Lecture Notes: A Nanobody on a TusA-Family Protein, Swap by Swap

The surface covered by this binder had two parts: a helical stretch, oily along one side and rich in lysine toward its end, and a short strand beside it. It belonged to a sulfurtransferase TusA family protein from Thalassotalea, one of a family that relays sulfur in bacterial cells. The binder was a nanobody, a single antibody domain with three variable loops (CDR1 to CDR3) on a conserved framework. All structures and binding outcomes below came from computer models; nothing was measured in a laboratory.

Target sequence: MADFLVYDGRNDKCPLPLVTTKLLLKKLASGEKAVVHLKDPGSLADIPAWLQTQRVRICQKTNADASVTLTITKE

Starting binder sequence: QVQLQESGGGLVQAGGSLRLSCAASGSISRIYPMGWYRQAPGKQRELVAAIDDDGDTIYANSVKGRFTISRDNAANTVYLQMNSLKPEDTAVYYCNVIILGAGGILYNYWGQGTQVTVSS

Structure prediction before any mutation:
């Protein structure tokens, strides 16, 4: 049932979430998706900024507990 | 379920070399990236180097040209060759692996850490 990769980084601190996200994107083919869950303030600043430089589409949701869910589609 | 065994740390003079190894064992389906992180007292953990299962590498700028990461996929082992060591490389070095689990969920695992001390 999993048509995408999921990384739950809500308990991880900088720089692990960024490194993990970079390597995860390398595994995506065009059109594939990954879901990344983040809470660390440094990661919440760095990862979306880095994603803007990549050929991806991003949907961002801020959850009630202040964590952020990014749905990343590789173009 | 997964155990990481780090080795190769120790005390070395500036300019010297060390080689770290980290072997993963247990219930392992597929290992994506393997990597080395370090943490000096009072500092945040930082990336040193990572290598994915296709051999693509990432290095921290502070170690480029001095450190080389490699992996042996048959042995589920990652290595870090550290040359031209400097006192600022002194830290506990941690192995990290990312393993693909059921449902496409990635799990990360950390080793216990190995101390590297570089004397001036």
């Amino acid at each position: 049932m999993a048509d995408f990769l999921v990384y739950d980084g809500r308990n991880d601190k900088c720089p692990l979430p960024l490194v993990t996200t970079k390597l995860l994107l390398k595994k995506l083919a065009s059109g594939e998706k990954a879901v990344v869950h983040l809470k660390d303030p440094g990661s919440l600043a760095d990862i979306p900024a880095w994603l803007q430089t990549q050929r991806v589409r991003i949907c961002q949701k801020t959850n009630a507990d202040a964590s952020v869910t990014l749905t990343i589609t590789k173009e | 379920q997964v155990q990481l065994q780090e080795s190769g740390g120790g005390l070395v003079q500036a300019g010297g070399s060390l080689r770290l190894s980290c072997a993963a064992s247990g219930s392992i389906s597929r290992i994506y990236p393997m990597g080395w992180y370090r943490q000096a007292p009072g500092k945040q953990r930082e990336l040193v180097a990572a290598i994915d299962d296709d051999g693509d590498t990432i290095y921290a700028n502070s170690v480029k040209g001095r450190f080389t990461i490699s992996r042996d996929n048959a042995a589920n082992t990652v290595y870090l060759q550290m040359n031209s060591l400097k006192p600022e490389d002194t830290a506990v070095y941690y192995c990290n692996v990312i393993i693909l689990g059921a449902g496409g969920i990635l799990y990360n695992y950390w080793g216990q850490g190995t101390q590297v001390t570089v004397s001036s």

Residues were numbered sequentially along each chain, not by an antibody scheme. In the starting model, binder Tyr37, Asn96 and Trp110 rested on target Leu16, binder Leu47 on target Val19, and binder Pro33 on target Leu23. Binder Asp53 and Asp54 formed salt bridges with target Lys27, and Asp56 formed one with target Lys26. Binder Tyr32 also lay against Lys27, while binder Arg30 sat near it with the same charge. In CDR3, the backbones of binder Gly104 and Leu106 hydrogen-bonded to the backbone of target Val6, and the Leu106 side chain met target Leu24. This design was the first baseline.

1. Step 1 tested p.Ile58Trp + p.Leu106Ile, in CDR2 and CDR3. Predicted affinity was essentially unchanged, and the baseline stayed. Ile58 had only grazed target Leu23, and Trp58 found no lasting contact. Ile106 kept the backbone hydrogen bond to target Val6 and touched Val6, Tyr7 and Leu24, but the salt bridge from binder Asp54 to target Lys27 disappeared. Leucine and isoleucine are similar in size and oiliness, which probably explains why position 106 changed so little.

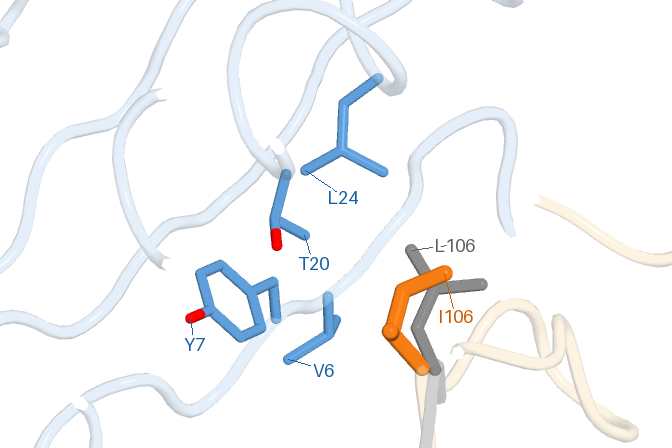
Close-up of p.Leu106Ile, with the old side chain in gray, the new one in orange, and target Val6, Tyr7, Thr20 and Leu24 in blue. Dashes in these pictures mark polar contacts in a single prediction; some don't hold up in repeat predictions, and the text doesn't count them.

2. Step 2 tested p.Asp54Glu, in CDR2. The swap was predicted to neither strengthen nor weaken binding, so the baseline was kept. Asp54 had formed a salt bridge with target Lys27, and Glu54 formed the same one. Both side chains are negatively charged, which likely accounts for the even result.

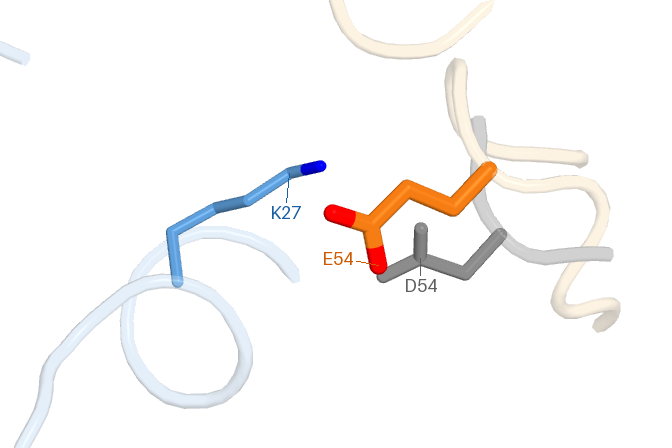
Close-up of p.Asp54Glu beside target Lys27.

3. Step 3 tested p.Asp56Gln + p.Gly104Ala, in CDR2 and CDR3. The double swap came out as an equally good predicted binder, and the baseline did not move. Gln56 still lay against target Lys26 but, being uncharged, lost the salt bridge. Ala104 kept the backbone hydrogen bond to target Val6 and added contact with target Leu5. Binder Tyr37 also reached target Pro15, and binder Asn108 reached target Leu16. These small gains may have offset the lost charge pair.

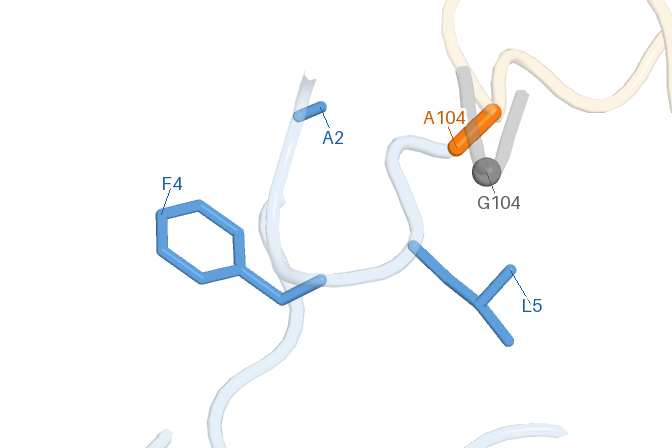
Close-up of p.Gly104Ala near target Ala2, Phe4 and Leu5.

4. Step 4 tested p.Ile105Thr, in CDR3. It was expected neither to help nor to hurt, and the baseline remained in place. Ile105 had only brushed target Val6, whereas Thr105 sat more firmly against it. Nearby, binder Asn108 gained a hydrogen bond to target Tyr7 and contacts with target Asp12 and Leu16. The contacts looked richer, yet the prediction did not improve, and nothing in them explains why.

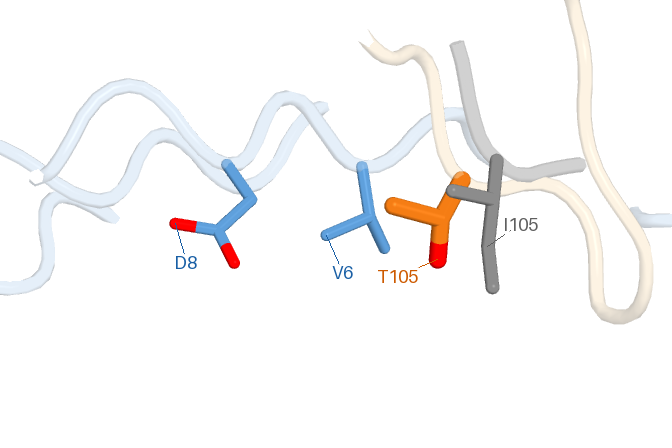
Close-up of p.Ile105Thr near target Val6 and Asp8.

5. Step 5 tested p.Ala50Gly + p.Ile105Leu + p.Leu106Phe, one swap in CDR2 and two in CDR3. Predicted affinity was lower, and the baseline was retained. Before the swaps, Ala50 lightly touched target Val19 and Leu23, Ile105 grazed Val6, and Leu106 held Val6 and Leu24. Afterward the model gave no dependable placement, so the new contacts could not be read. Phenylalanine is bulkier than leucine and may have fitted poorly at 106, but the three swaps were never separated.

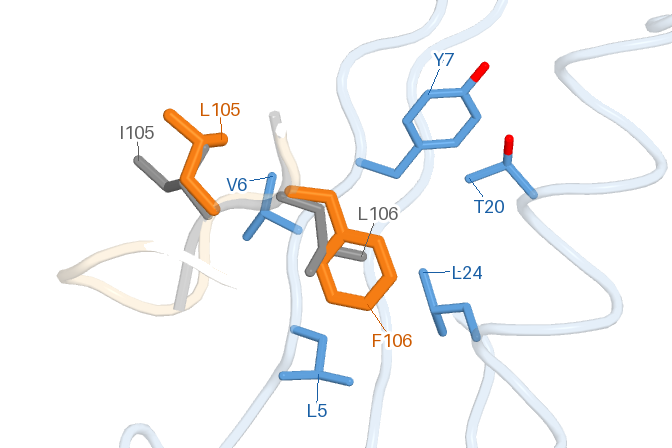
Close-up of p.Leu106Phe and p.Ile105Leu near target Leu5, Val6, Tyr7, Thr20 and Leu24.

6. Step 6 tested p.Ile58Phe, in CDR2. Predicted affinity held level, and the baseline carried on as before. Like Ile58, which had just grazed target Leu23, Phe58 made no firm contact. Around it, binder Asp54 moved its salt bridge from target Lys27 to Lys26, and binder Leu47 lost its contact with target Val19. The larger aromatic ring apparently found nothing to rest on.

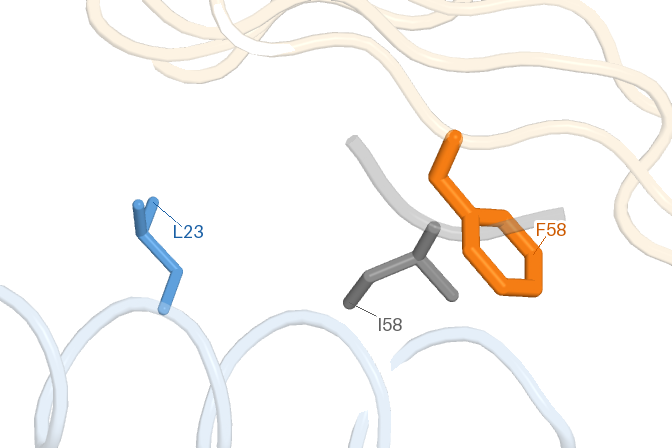
Close-up of p.Ile58Phe near target Leu23.

7. Step 7 tested p.Asp54Gln + p.Ile58Tyr + p.Gly103Leu, two swaps in CDR2 and one in CDR3. The triple swap made a poorer predicted binder, and the baseline stood. Asp54 had paired with target Lys27, Ile58 had skimmed Leu23, and Gly103 had skimmed Phe4. No trustworthy arrangement emerged for the new version. Glutamine carries no charge and cannot form the salt bridge that Asp54 and Glu54 both made, which may have contributed, though the other two swaps could share the cause.

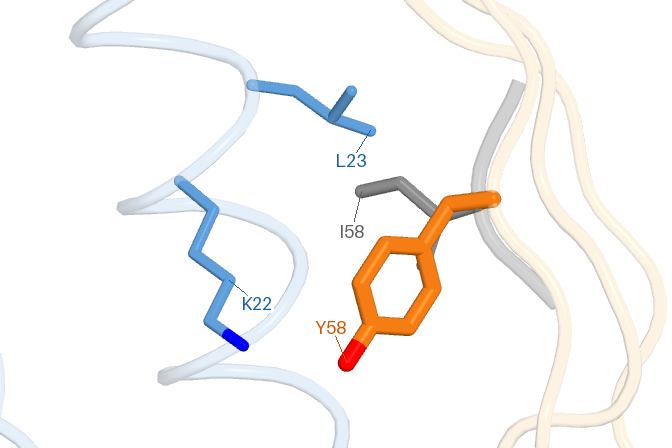
Close-up of p.Ile58Tyr, laid onto the earlier design's pose, near target Lys22 and Leu23.

8. Step 8 tested p.Asp53Gly + p.Asp56Arg, both in CDR2. The pair was predicted to weaken binding, and the baseline was left as it was. Asp53 had formed a salt bridge with target Lys27, and Asp56 one with Lys26. The new complex was modelled too uncertainly to list contacts. Two negative charges were lost and a positive one was added near two lysines, so repulsion is a likely reason, but the swaps were not tested apart.

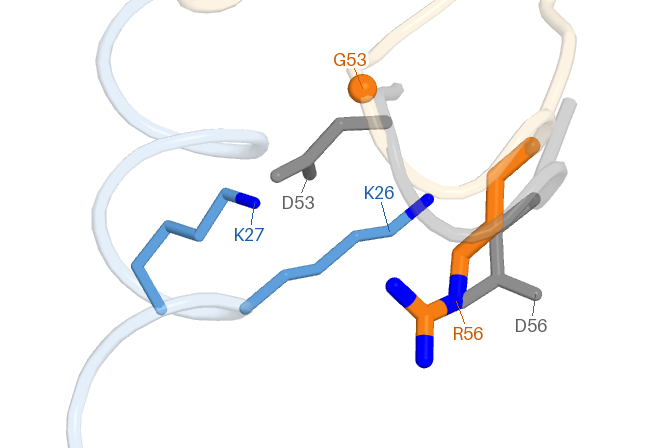
Close-up of p.Asp56Arg and p.Asp53Gly near target Lys26 and Lys27.

9. Step 9 tested p.Leu100Ala, in CDR3. The swap was predicted to strengthen binding, and the design with Ala100 became the new baseline. Leu100 had barely met target Leu5, and Ala100 made no steady contact at all. The gains lay elsewhere in the loop: binder Ile105 now rested on target Val6, the Leu106 backbone also hydrogen-bonded to that of target Asp8, and binder Tyr107 lay against Asp8. Gly104 lost its backbone hydrogen bond to Val6. The smaller side chain may have let CDR3 settle differently.

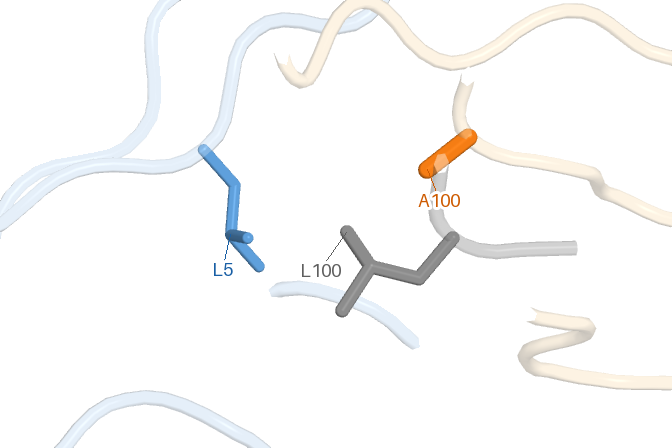
Close-up of p.Leu100Ala near target Leu5.

10. Step 10 tested p.Gly104Arg + p.Ile105Thr, both in CDR3. Predicted affinity fell, and the baseline with Ala100 was kept. The Arg104 side chain hydrogen-bonded to the backbone of target Phe4, and its own backbone bonded to that of Val6. However, Thr105 touched Val6 only lightly, and binder Leu106 lost its side-chain contacts with target Val6 and Tyr7. Losing that oily contact may have outweighed the new hydrogen bonds.

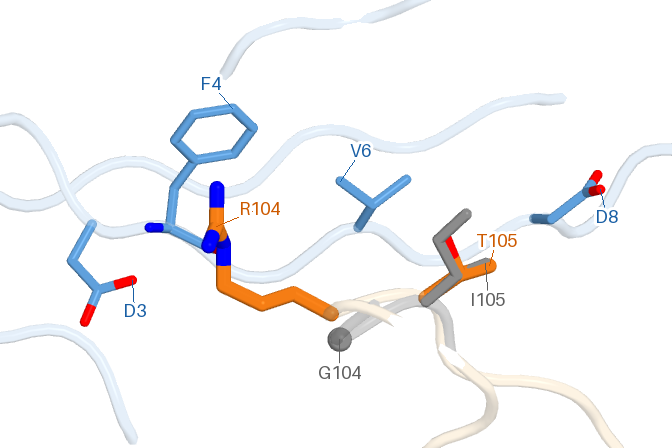
Close-up of p.Gly104Arg and p.Ile105Thr near target Asp3, Phe4, Val6 and Asp8.

11. Step 11 tested p.Asp53Lys + p.Leu106Ile, in CDR2 and CDR3. The pair was expected to hurt badly, and the baseline was unchanged. Asp53 had paired with target Lys27, while Leu106 had held target Val6, Tyr7, Asp8 and Leu24. The modelled complex was too unsure to show what replaced them. Lys53 would bring like charge toward Lys27, a plausible cause, especially as Ile106 had been tolerated in step 1, though in a different design.

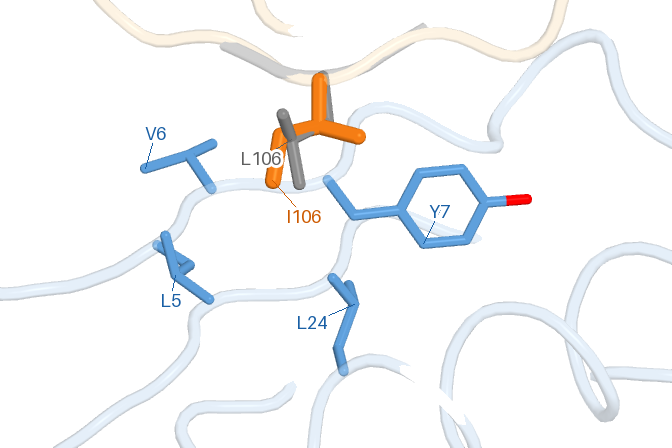
Close-up of p.Leu106Ile near target Leu5, Val6, Tyr7 and Leu24.

12. Step 12 tested p.Tyr32Lys + p.Tyr107Asp, in CDR1 and CDR3. This version was a poorer predicted binder, so the baseline continued. Tyr32 had lain against target Leu5 and Lys27, and Tyr107 against Asp8. With the swaps, the model could not place the binder reliably. Each replaced an aromatic ring with a charge matching that of a target neighbor, so repulsion may have played a part; neither swap was isolated.

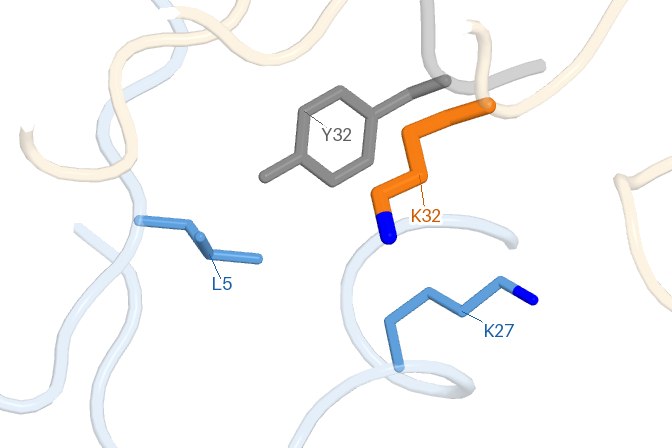
Close-up of p.Tyr32Lys near target Leu5 and Lys27.

13. Step 13 tested p.Asp53Ser + p.Asn108Lys, in CDR2 and CDR3. Predicted affinity was far lower, and the baseline held. Asp53 had formed its salt bridge with target Lys27; Asn108 had hydrogen-bonded to target Tyr7, Asp12 and Thr20 and touched Leu16. No firm contacts could be assigned afterward. Serine is uncharged and could not replace the salt bridge, but how much of the loss came from Lys108 is unknown.

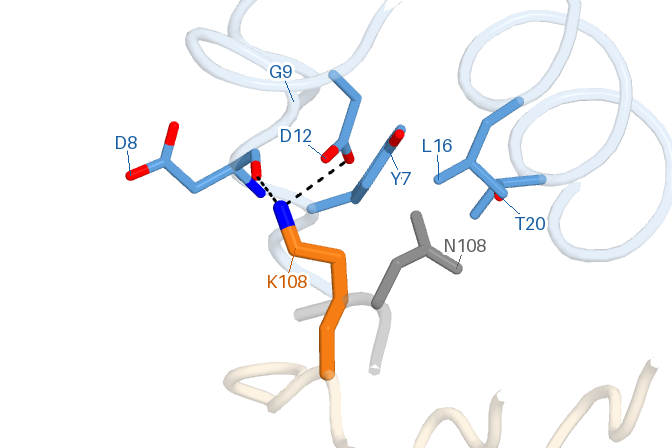
Close-up of p.Asn108Lys near target Tyr7, Asp8, Gly9, Asp12, Leu16 and Thr20.

14. Step 14 tested p.Gly104Arg, in CDR3. Alone, it was predicted to weaken binding, and the baseline was not replaced. Arg104 again hydrogen-bonded to the backbone of target Phe4, and it also touched Leu5. In exchange, binder Ile98 lost contact with target Thr20, Leu106 lost Val6, and Asn108 lost its hydrogen bond to Tyr7. The long side chain may have gained its contacts at its neighbors' expense.

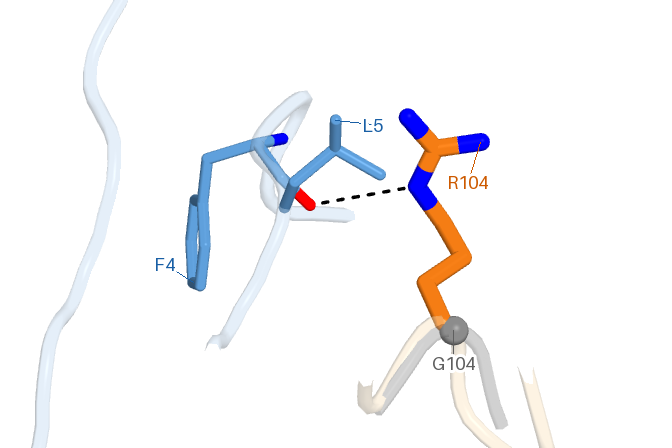
Close-up of p.Gly104Arg near target Phe4 and Leu5.

15. Step 15 tested p.Gly104Arg + p.Ile105Thr + p.Asn108Ser, all in CDR3. Predicted affinity was much higher, and this triple swap became the new baseline. Thr105 rested on target Val6 and Asp8, and binder Asn96 regained target Leu16. Arg104 only grazed Val6, and Ser108 kept just one of Asn108's hydrogen bonds, to Asp12. Step 10 had the same first two swaps on the same baseline, so Ser108 made the difference in that setting. The contacts do not show why.

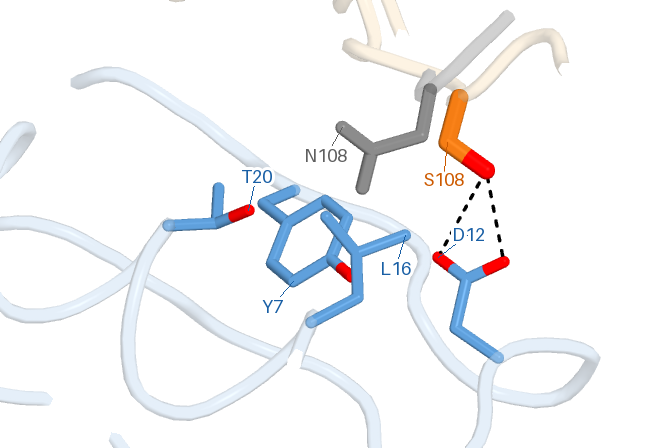
Close-up of p.Asn108Ser near target Tyr7, Asp12, Leu16 and Thr20.

16. Step 16 tested p.Pro33Asn + p.Asp52Asn, in CDR1 and CDR2. The pair was a better predicted binder and became the baseline. Asn33 kept Pro33's contact with target Leu23. Asp52 had only skimmed Leu23 and Lys27, whereas the Asn52 side chain hydrogen-bonded to the backbone of Leu23 and lay against that residue. Binder Ile58 also gained contact with target Lys26. The new hydrogen bond is a reasonable explanation, though the swaps were not separated.

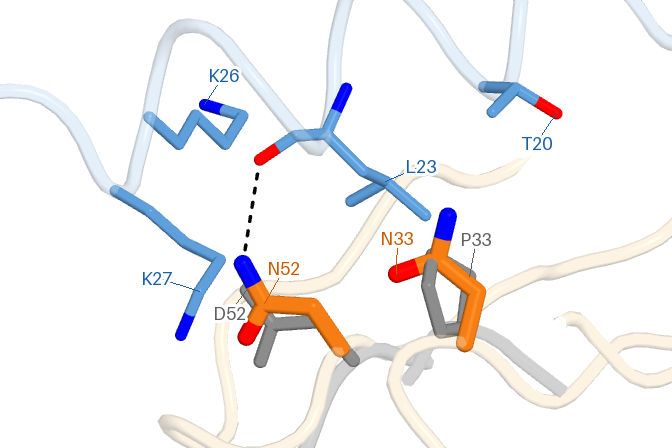
Close-up of p.Asp52Asn and p.Pro33Asn near target Thr20, Leu23, Lys26 and Lys27.

The baseline after step 16 was the best design overall, with a much higher predicted affinity than the starting binder.

Final binder sequence: QVQLQESGGGLVQAGGSLRLSCAASGSISRIYNMGWYRQAPGKQRELVAAINDDGDTIYANSVKGRFTISRDNAANTVYLQMNSLKPEDTAVYYCNVIIAGAGRTLYSYWGQGTQVTVSS

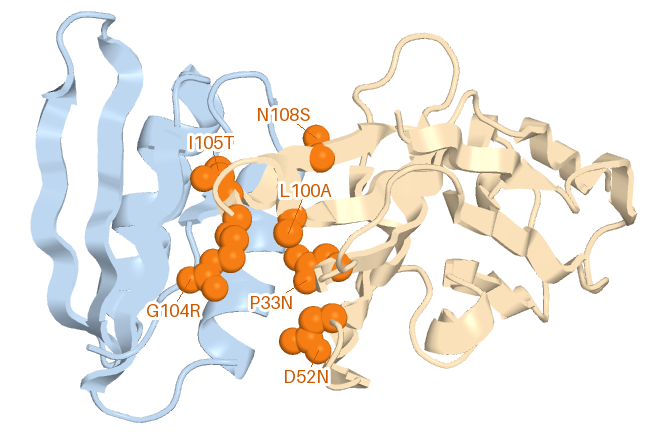
The whole final complex, with the target in pale blue, the binder in pale orange, and side chains that differ from the start as orange spheres.

What this target wanted from a binder

The predictions favored negative charge in CDR2 facing target Lys26 and Lys27. Asp53 was the clearest case: Gly, Lys and Ser there all appeared in weaker designs, though always with a second swap. At 54, Glu served as well as Asp, while Gln appeared only in a weaker triple. Position 56 was more forgiving, since Gln was tolerated alongside Ala104, but Arg fell in a weaker pair. Added positive charge near these lysines was best avoided.

The oily helix face called for oily or aromatic side chains: binder Tyr37 and Trp110 on target Leu16, and Leu47 on Val19. These three were never swapped, so their importance is inferred from contacts alone. Asn52 appeared suited to target Leu23, with the credit shared with Asn33. At 58, larger aromatic rings brought no predicted gain.

In CDR3, the predictions favored a small residue at 100 and a medium-sized oily one at 106, where Leu was kept throughout, Ile was tolerated once, and Phe appeared only in a weaker triple. Position 104 depended on its surroundings: Arg weakened predicted binding alone and with Thr105, but belonged to a much stronger design once Ser108 was added. In the final model, Arg104 formed a salt bridge with target Asp3. The broader lesson was that neighboring loop residues are best judged together, because a swap that fails alone may succeed in company.